The target is an OsmC family peroxiredoxin from bacteria.

Target sequence: MVTVTVELRNVEGTQAAMGWAGSHTVVVDRPEGKAGGQGLGFNGAQLLALALGGCFCNDLRYAADEMGVSLGKIAISVILELEGKPIIAKSAVMKVACHGQDGTSAEQVVERAKAICMVSNSLRRGVAVSIEPAA

Starting nanobody, numbered sequentially along the chain: DVQLQESGGGLVQAGGSLRLSCAASGSVSSFKSMGWWRQAPGKEREFVARIRNDGDTYLADSVKGRFTISIDSAENTLALQMNRLKPEDTAVYYCFAYGSKFYWGQGTQVTVSS

A model of the two together, with the target as the first chain:
């Protein structure tokens, strides 16, 4: 079993929070003008989309290594559709452009990455979430 | 178009060995990488091993220490030496080659009896 932990704390003098995992950091906030948000960082929907796209970028690297492919440029767009009260993510579409470094087809690398992508697989299956008071 | 043909599959008892070969219609040295995937009944296709044209090899954790992948330039074939076979190695084994795109063989059945 592998455990991943992130920490968040408020940023003094703002309504933003800083999150970190080890030496990696991100700032979170609401859009400017939205309930006191100042646009200082990503919101929750953007972080969900980044988790999908970021995981897939890494999965392409793992799959390419399995297949002996040197990848060229990678471009990924993730589109979330949100709706309802309370608002939730209804669907996500990930659009992937990925080729071999010399312009060769990397279609099989993309197909392997789809099979191993932890975030997309987790979202399709559902993940239990508990929200509890800190000790 | 490139054609790949696997051979060497068959029935073997657990603990036994098999050697798979993959012949290509062109030179095996012209591909950027070649390798093997396998598919057991009712399961998704699983990576086994690959070798790059620079000789770099990579094997799945489940077969490390038991399988060896190599190119036989004299025979113009890709080979997979499978030792200490287990029932869970039972699958159809597919050869692949990567050049301008991926090319796949038709597969050869490997059955390991307990």
């Amino acid at each position: 079993m592998v455990t991943v932990t992130v920490e968040l704390r408020n940023v003094e003098g703002t309504q933003a929070a800083m999150g970190w995992a080890g030496s990696h950091t991100v700032v979170v906030d609401r859009p400017e003008g939205k309930a006191g948000g100042q646009g200082l960082g990503f919101n929750g929907a953007q972080l969900l989309a980044l988790a999908l796209g970021g995981c897939f970028c890494n999965d392409l690297r793992y799959a390419a290594d399995e297949m002996g492919v040197s990848l060229g440029k990678i471009a990924i767009s993730v589109i979330l559709e949100l709706e309802g009260k309370p608002i939730i993510a209804k669907s996500a579409v990930m659009k992937v452009a990925c080729h071999g470094q010399d312009g060769t087809s990397a279609e099989q690398v993309v197909e392997r990455a789809k099979a191993i992508c932890m975030v997309s697989n987790s979202l399709r299956r559902g993940v239990a979430v508990s929200i509890e008071p800190a000790a | 178009d490139v054609q790949l043909q696997e051979s060497g599959g068959g029935l073997v008892q657990a603990g036994g060995s098999l050697r798979l070969s993959c012949a290509a219609s062109g030179s095996v040295s012209s591909f950027k990488s070649m390798g093997w995937w396998r598919q057991a009944p009712g399961k998704e296709r699983e990576f086994v091993a690959r070798i790059r044209n620079d000789g770099d090899t990579y094997l799945a954790d489940s077969v490390k220490g038991r399988f060896t992948i190599s190119i036989d330039s004299a025979e113009n074939t890709l080979a997979l030496q499978m030792n200490r076979l287990k029932p869970e190695d039972t699958a159809v084994y597919y050869c692949f080659a990567y050049g301008s795109k991926f090319y796949w063989g038709q597969g050869t059945q490997v059955t390991v009896s307990s």

Every structure and binding outcome here came from prediction, and nothing was measured.

## Variant 1: S100->K

We begin in the binder's CDR3 with S100->K. The serine's backbone was hydrogen-bonded to the backbone of target S105. This variant was predicted to bind worse, so the starting design remained the parent sequence. It had no reliable docked pose, and since lysine can make the same backbone bond, the contacts did not explain the setback.

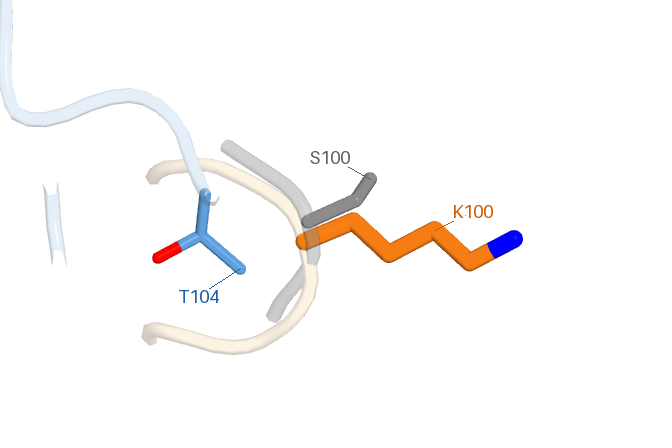
S100->K near target T104, with the old side chain gray, the new one orange and target residues blue. Dashes in these pictures mark polar contacts in a single prediction; some don't hold up in repeat predictions, and the text doesn't count them.

## Variant 2: F96->M

F96->M changed a CDR3 residue that rested against target M67. The modelled interface improved, and this became the parent sequence. Methionine kept the M67 contact, while binder W37 gained one with target E66. Binder R50 lost touch with M67, and the backbone bond at binder S100 disappeared. A flexible hydrophobic chain may have fitted around M67 more easily than a rigid ring.

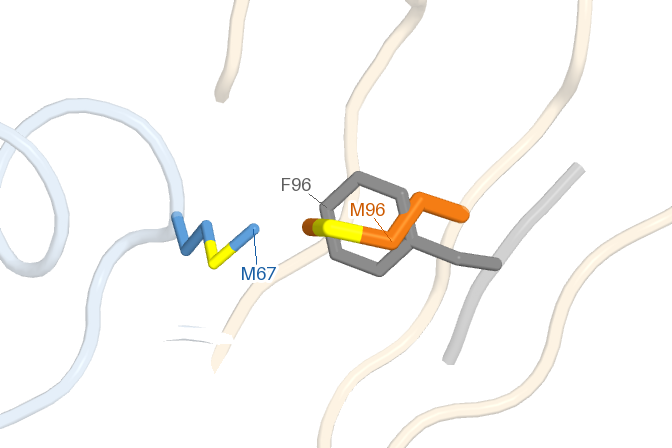
F96->M beside target M67.

## Variant 3: F102->P

Further along CDR3 came F102->P, replacing a ring that lay against target M67, V69, Q108 and V109. The mutation was predicted to strengthen binding and was carried forward.

Proline touched only Q108, but binder Y98 now reached M67, and S100 recovered its backbone bond. Salt bridges from binder K32 to target D102 and binder R52 to target D65 were lost, as was Y98's hydrogen bond to target T104, although the two still touched. Proline perhaps stiffened the loop or made room for the tyrosine.

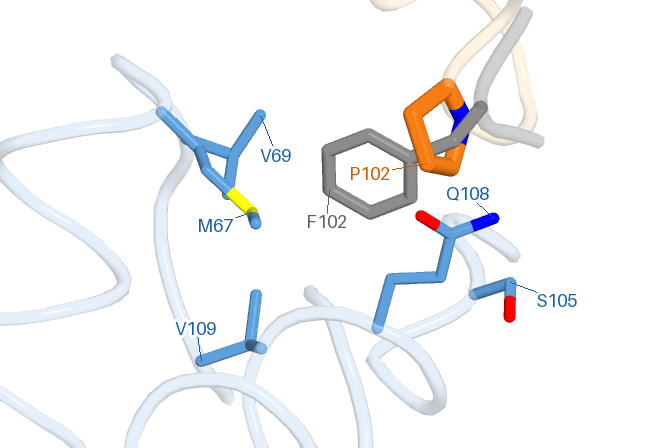
F102->P with target M67, V69, S105, Q108 and V109.

## Variant 4: S33->T + P102->L

Next was a pair, S33->T + P102->L. In CDR1, S33 hydrogen-bonded to the backbone of target M67 and sat against G68, while P102 touched target Q108. The variant was a much poorer predicted binder than the parent sequence, with no dependable pose. Both mutations added bulk, and either could have been responsible.

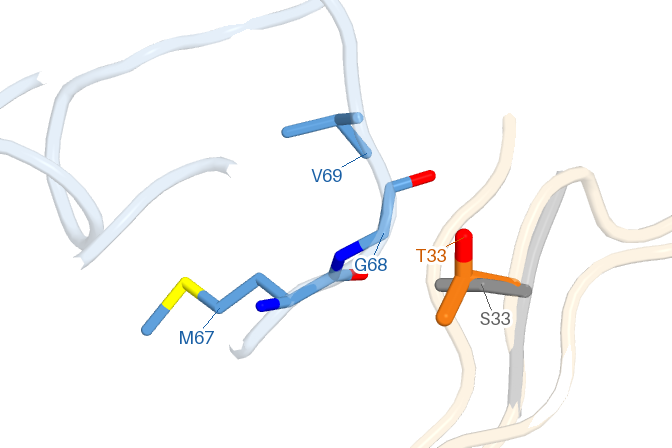
S33->T near target M67, G68 and V69, overlaid on the parent's pose.

## Variant 5: R52->K

In CDR2, R52->K exchanged one positive side chain for another where the arginine lay against target G68. Predicted binding weakened sharply, and no trustworthy pose emerged. Charge alone was evidently insufficient. Arginine's flat guanidinium group may suit the exposed backbone of a glycine.

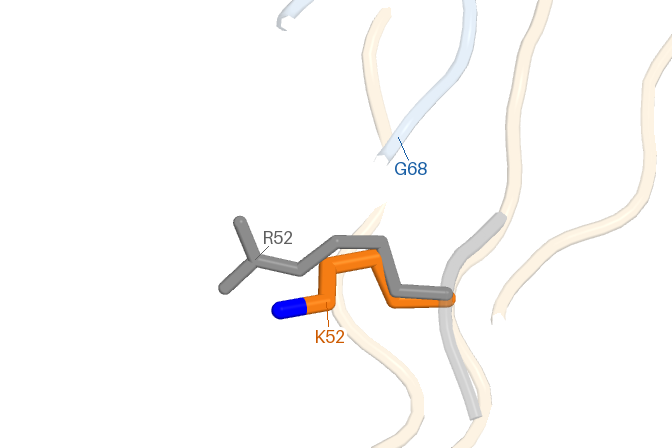
R52->K beside target G68, overlaid on the parent's pose.

## Variant 6: R52->L

R52->L put a hydrophobic residue in place of that same arginine over target G68. The modelled interface deteriorated badly. The nanobody docked differently, with leucine against target E66, M67 and R112. Those contacts belonged to a less favorable arrangement, suggesting that arginine helped hold the original orientation.

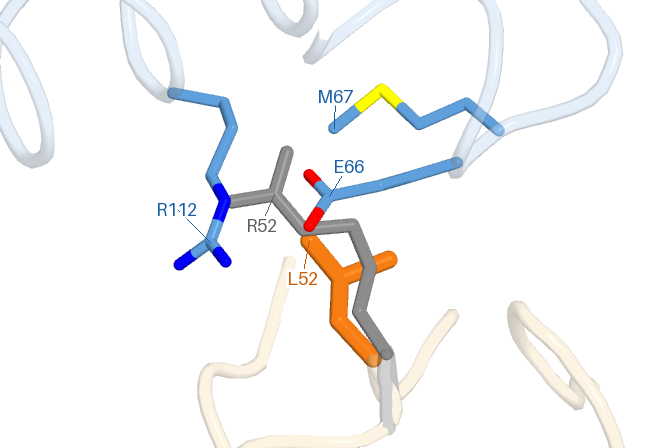
R52->L with target E66, M67 and R112, the parent overlaid on the variant's pose.

## Variant 7: Y98->I

Back in CDR3, Y98->I replaced a tyrosine that touched target M67, V69 and T104 and hydrogen-bonded to the backbone of S105. This was predicted to diminish binding greatly, and the binder could not be placed with confidence. Isoleucine is hydrophobic, but probably lacked the reach, and it has no hydroxyl to offer.

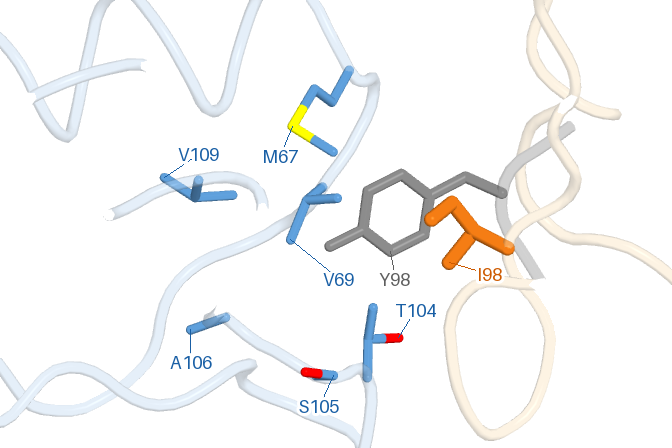
Y98->I among target M67, V69, T104, S105, A106 and V109.

## Variant 8: S33->R

S33->R placed a long, charged side chain where the binder's serine met target G68 and bonded to the M67 backbone. The variant was predicted to bind far worse. Its docking was uncertain, but so close an approach to the target's backbone probably left little room for arginine.

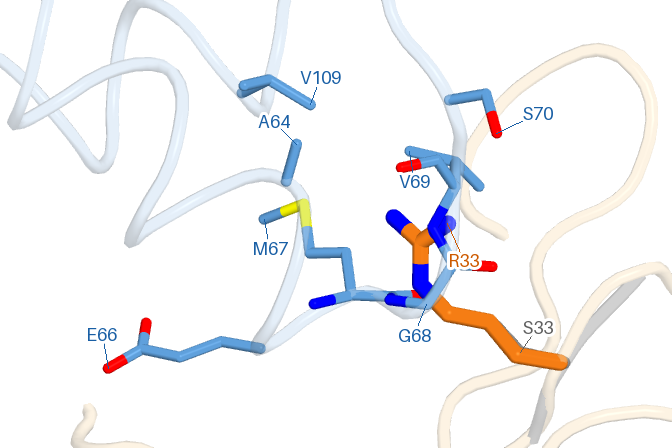
S33->R near target E66, M67, G68 and V69, overlaid on the parent's pose.

## Variant 9: R52->N + S100->K

R52->N + S100->K combined changes at the binder's contact with target G68 and its backbone bond to target S105. Together they were predicted to weaken binding severely, leaving no convincing pose. Losing arginine was a plausible cause, given the other substitutions there, but this pair could not separate the effects.

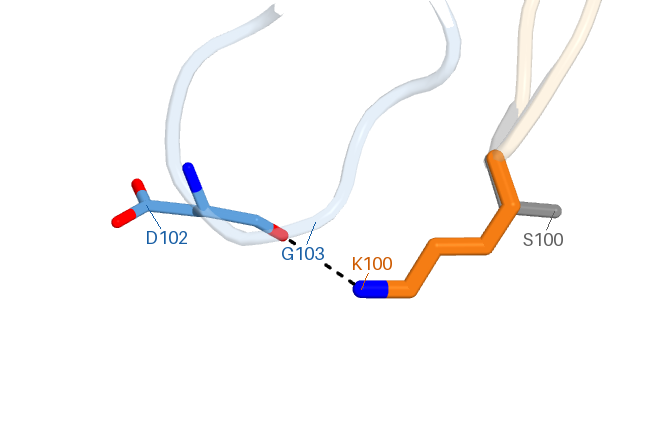
S100->K near target D102 and G103.

## Variant 10: R50->E + S100->H

Now consider R50->E + S100->H. In CDR2, R50 formed a salt bridge with target D65, hydrogen-bonded to its backbone and touched E66 and G68. S100 supplied the backbone bond to target S105. The modelled interface deteriorated greatly, and no pose was credible. Glutamate would be expected to repel the acidic D65 and E66, although the histidine may also have contributed.

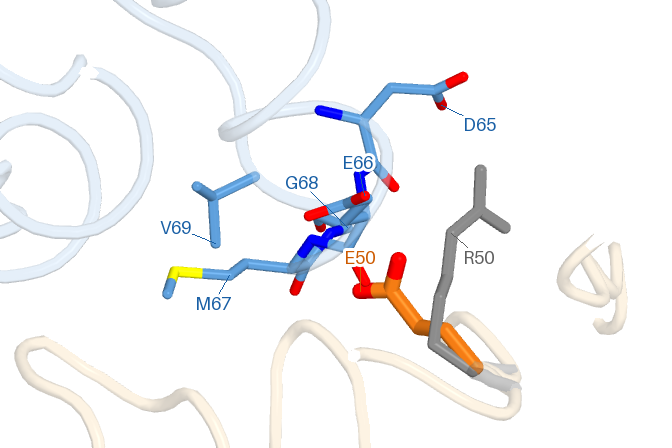
R50->E facing target D65 through V69, overlaid on the parent's pose.

## Variant 11: P102->K

P102->K replaced the CDR3 proline that rested on target Q108. The result was a far poorer predicted binder, without a reliable pose. Lysine may have loosened the loop or brought a charge too near the target's hydrophobic M67 and V109.

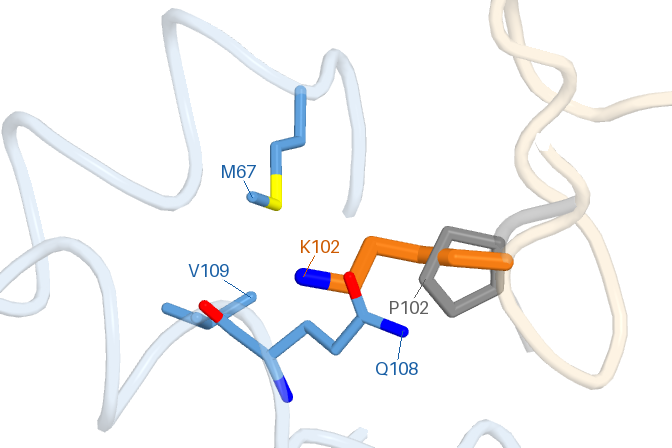
P102->K near target M67, Q108 and V109, overlaid on the parent's pose.

## Variant 12: S33->I

With S33->I, a branched hydrocarbon replaced the binder serine that touched target G68 and bonded to the M67 backbone. Binding was predicted to be much weaker, and the placement was uncertain. Isoleucine both added bulk and removed the hydroxyl. Like arginine, it suggested that this site needed something small and polar.

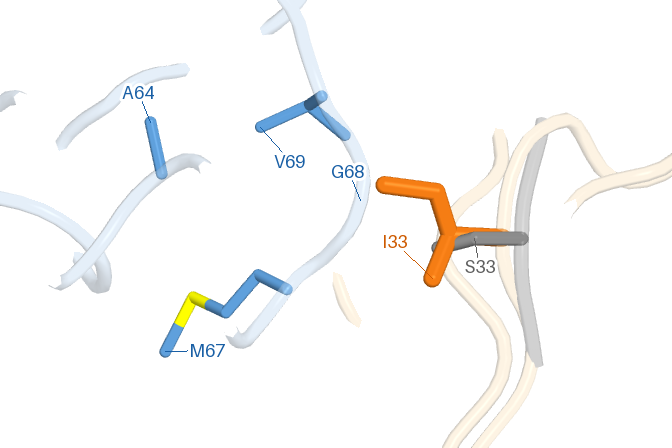
S33->I near target A64, M67, G68 and V69, overlaid on the parent's pose.

## Variant 13: Y58->W

Y58->W enlarged a CDR2 aromatic residue that lay against target D65 and E66. It was predicted to diminish binding sharply. No dependable pose was found, though the larger ring may have crowded this acidic stretch of helix.

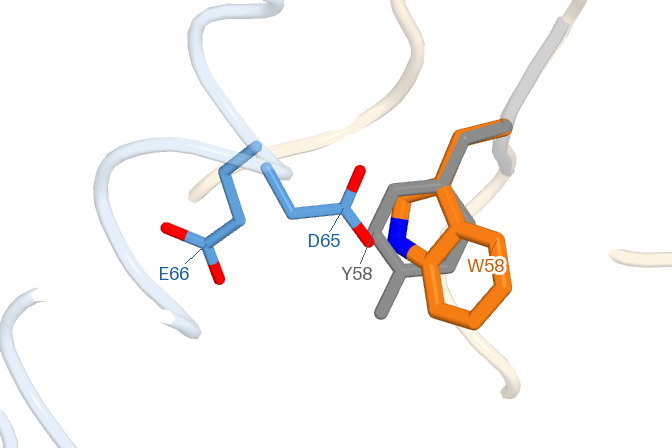
Y58->W beside target D65 and E66, overlaid on the parent's pose.

## Variant 14: Y98->H

Y98->H offered a smaller, polar ring in place of the tyrosine spanning target M67, V69, T104 and the S105 backbone. The variant was predicted to bind much worse and had no well-defined pose. Histidine can hydrogen-bond, but was probably too short and too polar to do both of tyrosine's jobs.

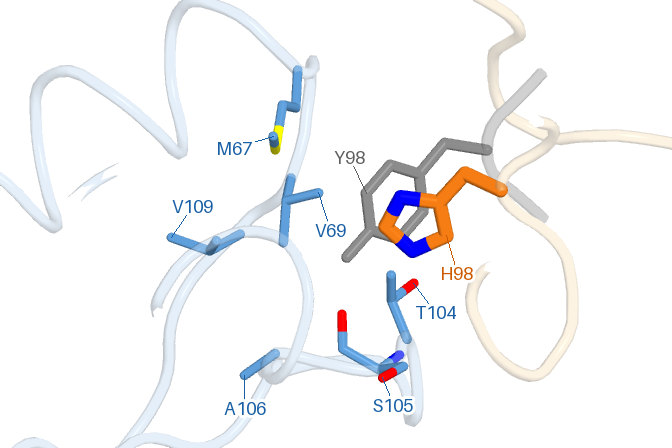
Y98->H among target M67, V69, T104, S105, A106 and V109.

## Variant 15: Y98->V

Y98->V put a small hydrophobic residue at the same contact with target M67, V69, T104 and S105. Here the modelled interface deteriorated severely, and docking was again unreliable. Taken together, isoleucine, histidine and valine suggested that the site needed tyrosine's combination of length, ring surface and hydroxyl.

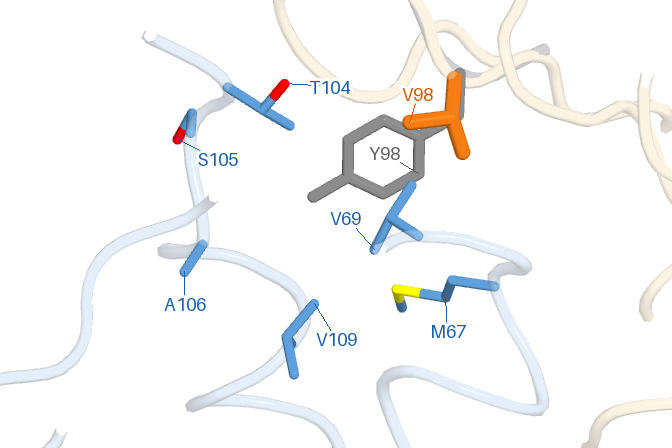
Y98->V among target M67, V69, T104, S105, A106 and V109, overlaid on the parent's pose.

## Variant 16: Y58->A + S100->K

Y58->A + S100->K removed the binder's ring from target D65 and E66 and lengthened the residue bonded to the target's S105 backbone. The pair was predicted to boost binding, and both mutations entered the parent sequence.

Alanine made no consistent target contact, and lysine kept the backbone bond. In the framework, binder R45 gained a backbone hydrogen bond to target R112. Removing the ring may have let the nanobody settle more comfortably, but this variant alone could not assign the credit.

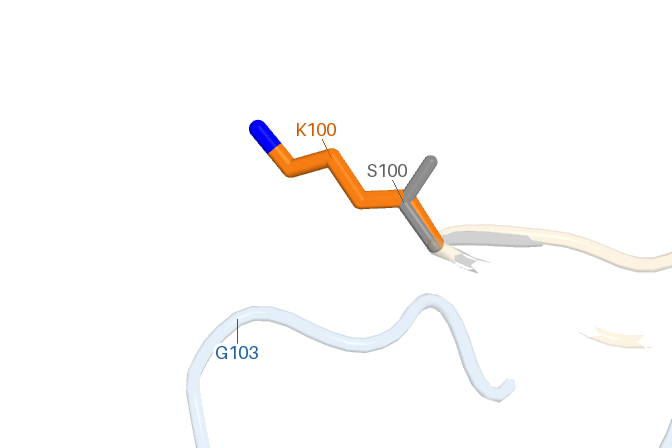
S100->K near target G103.

## Variant 17: K100->S

K100->S restored serine at the CDR3 position bonded to target S105, leaving A58 in place. Predicted binding was essentially unchanged, so the parent sequence kept its lysine.

Serine made the same backbone bond, which pointed to Y58->A as the source of the preceding gain. Lysine had been unfavorable in the starting design and was neutral here, so its effect apparently depended on the rest of the binder.

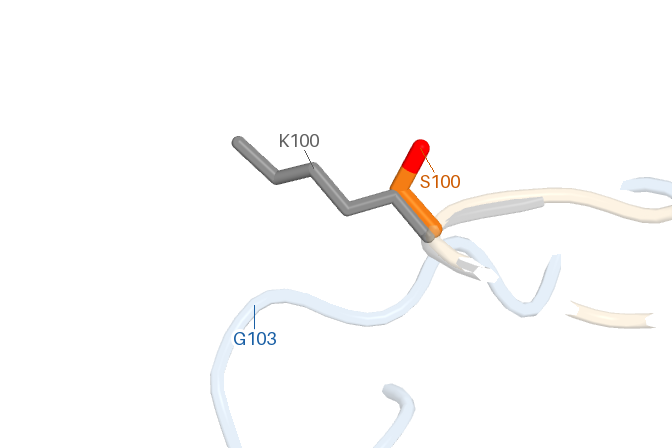
K100->S near target G103.

## Variant 18: A58->K

A58->K put a positive side chain at a CDR2 position with no lasting target contact. The variant was predicted to bind about as well as the parent sequence and was not adopted. Lysine touched target D65 and formed a salt bridge with it. The cost of removing water from the charges and restraining a flexible chain may have offset that attraction.

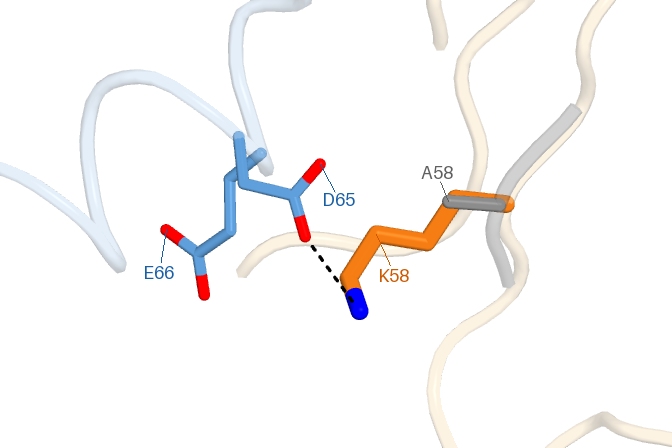
A58->K beside target D65 and E66.

## The overall design

The best design was variant 16, carrying Y58->A + F96->M + S100->K + F102->P. It was a far better predicted binder than the starting nanobody, and its interface was modelled with confidence.

Final sequence: DVQLQESGGGLVQAGGSLRLSCAASGSVSSFKSMGWWRQAPGKEREFVARIRNDGDTALADSVKGRFTISIDSAENTLALQMNRLKPEDTAVYYCMAYGKKPYWGQGTQVTVSS

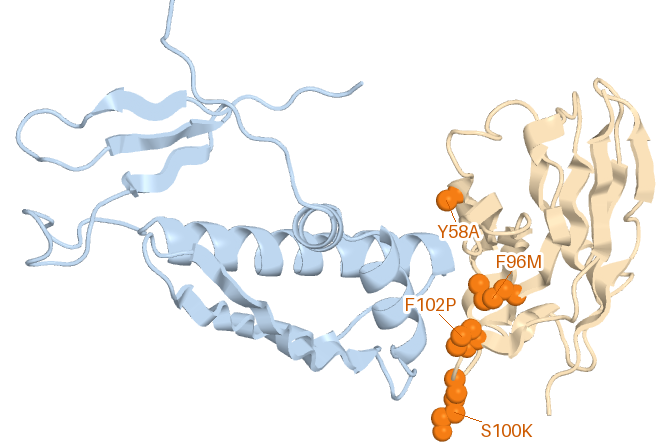
The final complex, with the target pale blue, the binder pale orange and side chains that differ from the start as orange spheres.

## What this target wants

The predictions favored a close fit around target D65 through V69, supported by contacts from T104 to R112. Target M67 was central, surrounded by binder W37, M96 and Y98. Flexible methionine was preferred to phenylalanine at binder position 96. Position 98 favored tyrosine, which could cover hydrophobic surface while bonding to the target's S105 backbone.

Near target G68, the models favored a small serine at binder position 33 and arginine specifically at 52. Binder R50 complemented the acidic D65, although it was changed only as part of a pair. Proline was the preferred residue at binder position 102, against target Q108. The framework also contributed, with F47 on target E66, W104 hydrogen-bonded to Q108 and R45 to R112.

Binder position 58 did better in the predictions without an aromatic ring, accepting alanine or lysine. Position 100 bonded through its backbone and took serine or lysine in the final background.

The predictions argued against bulk at binder position 33, large rings at 58, shorter residues at 98, lysine at 102, replacing R52 and, less certainly, a negative charge at 50. They rewarded fit over added contacts: trimming side chains at 58 and 102 helped, while a new salt bridge at 58 brought no clear gain.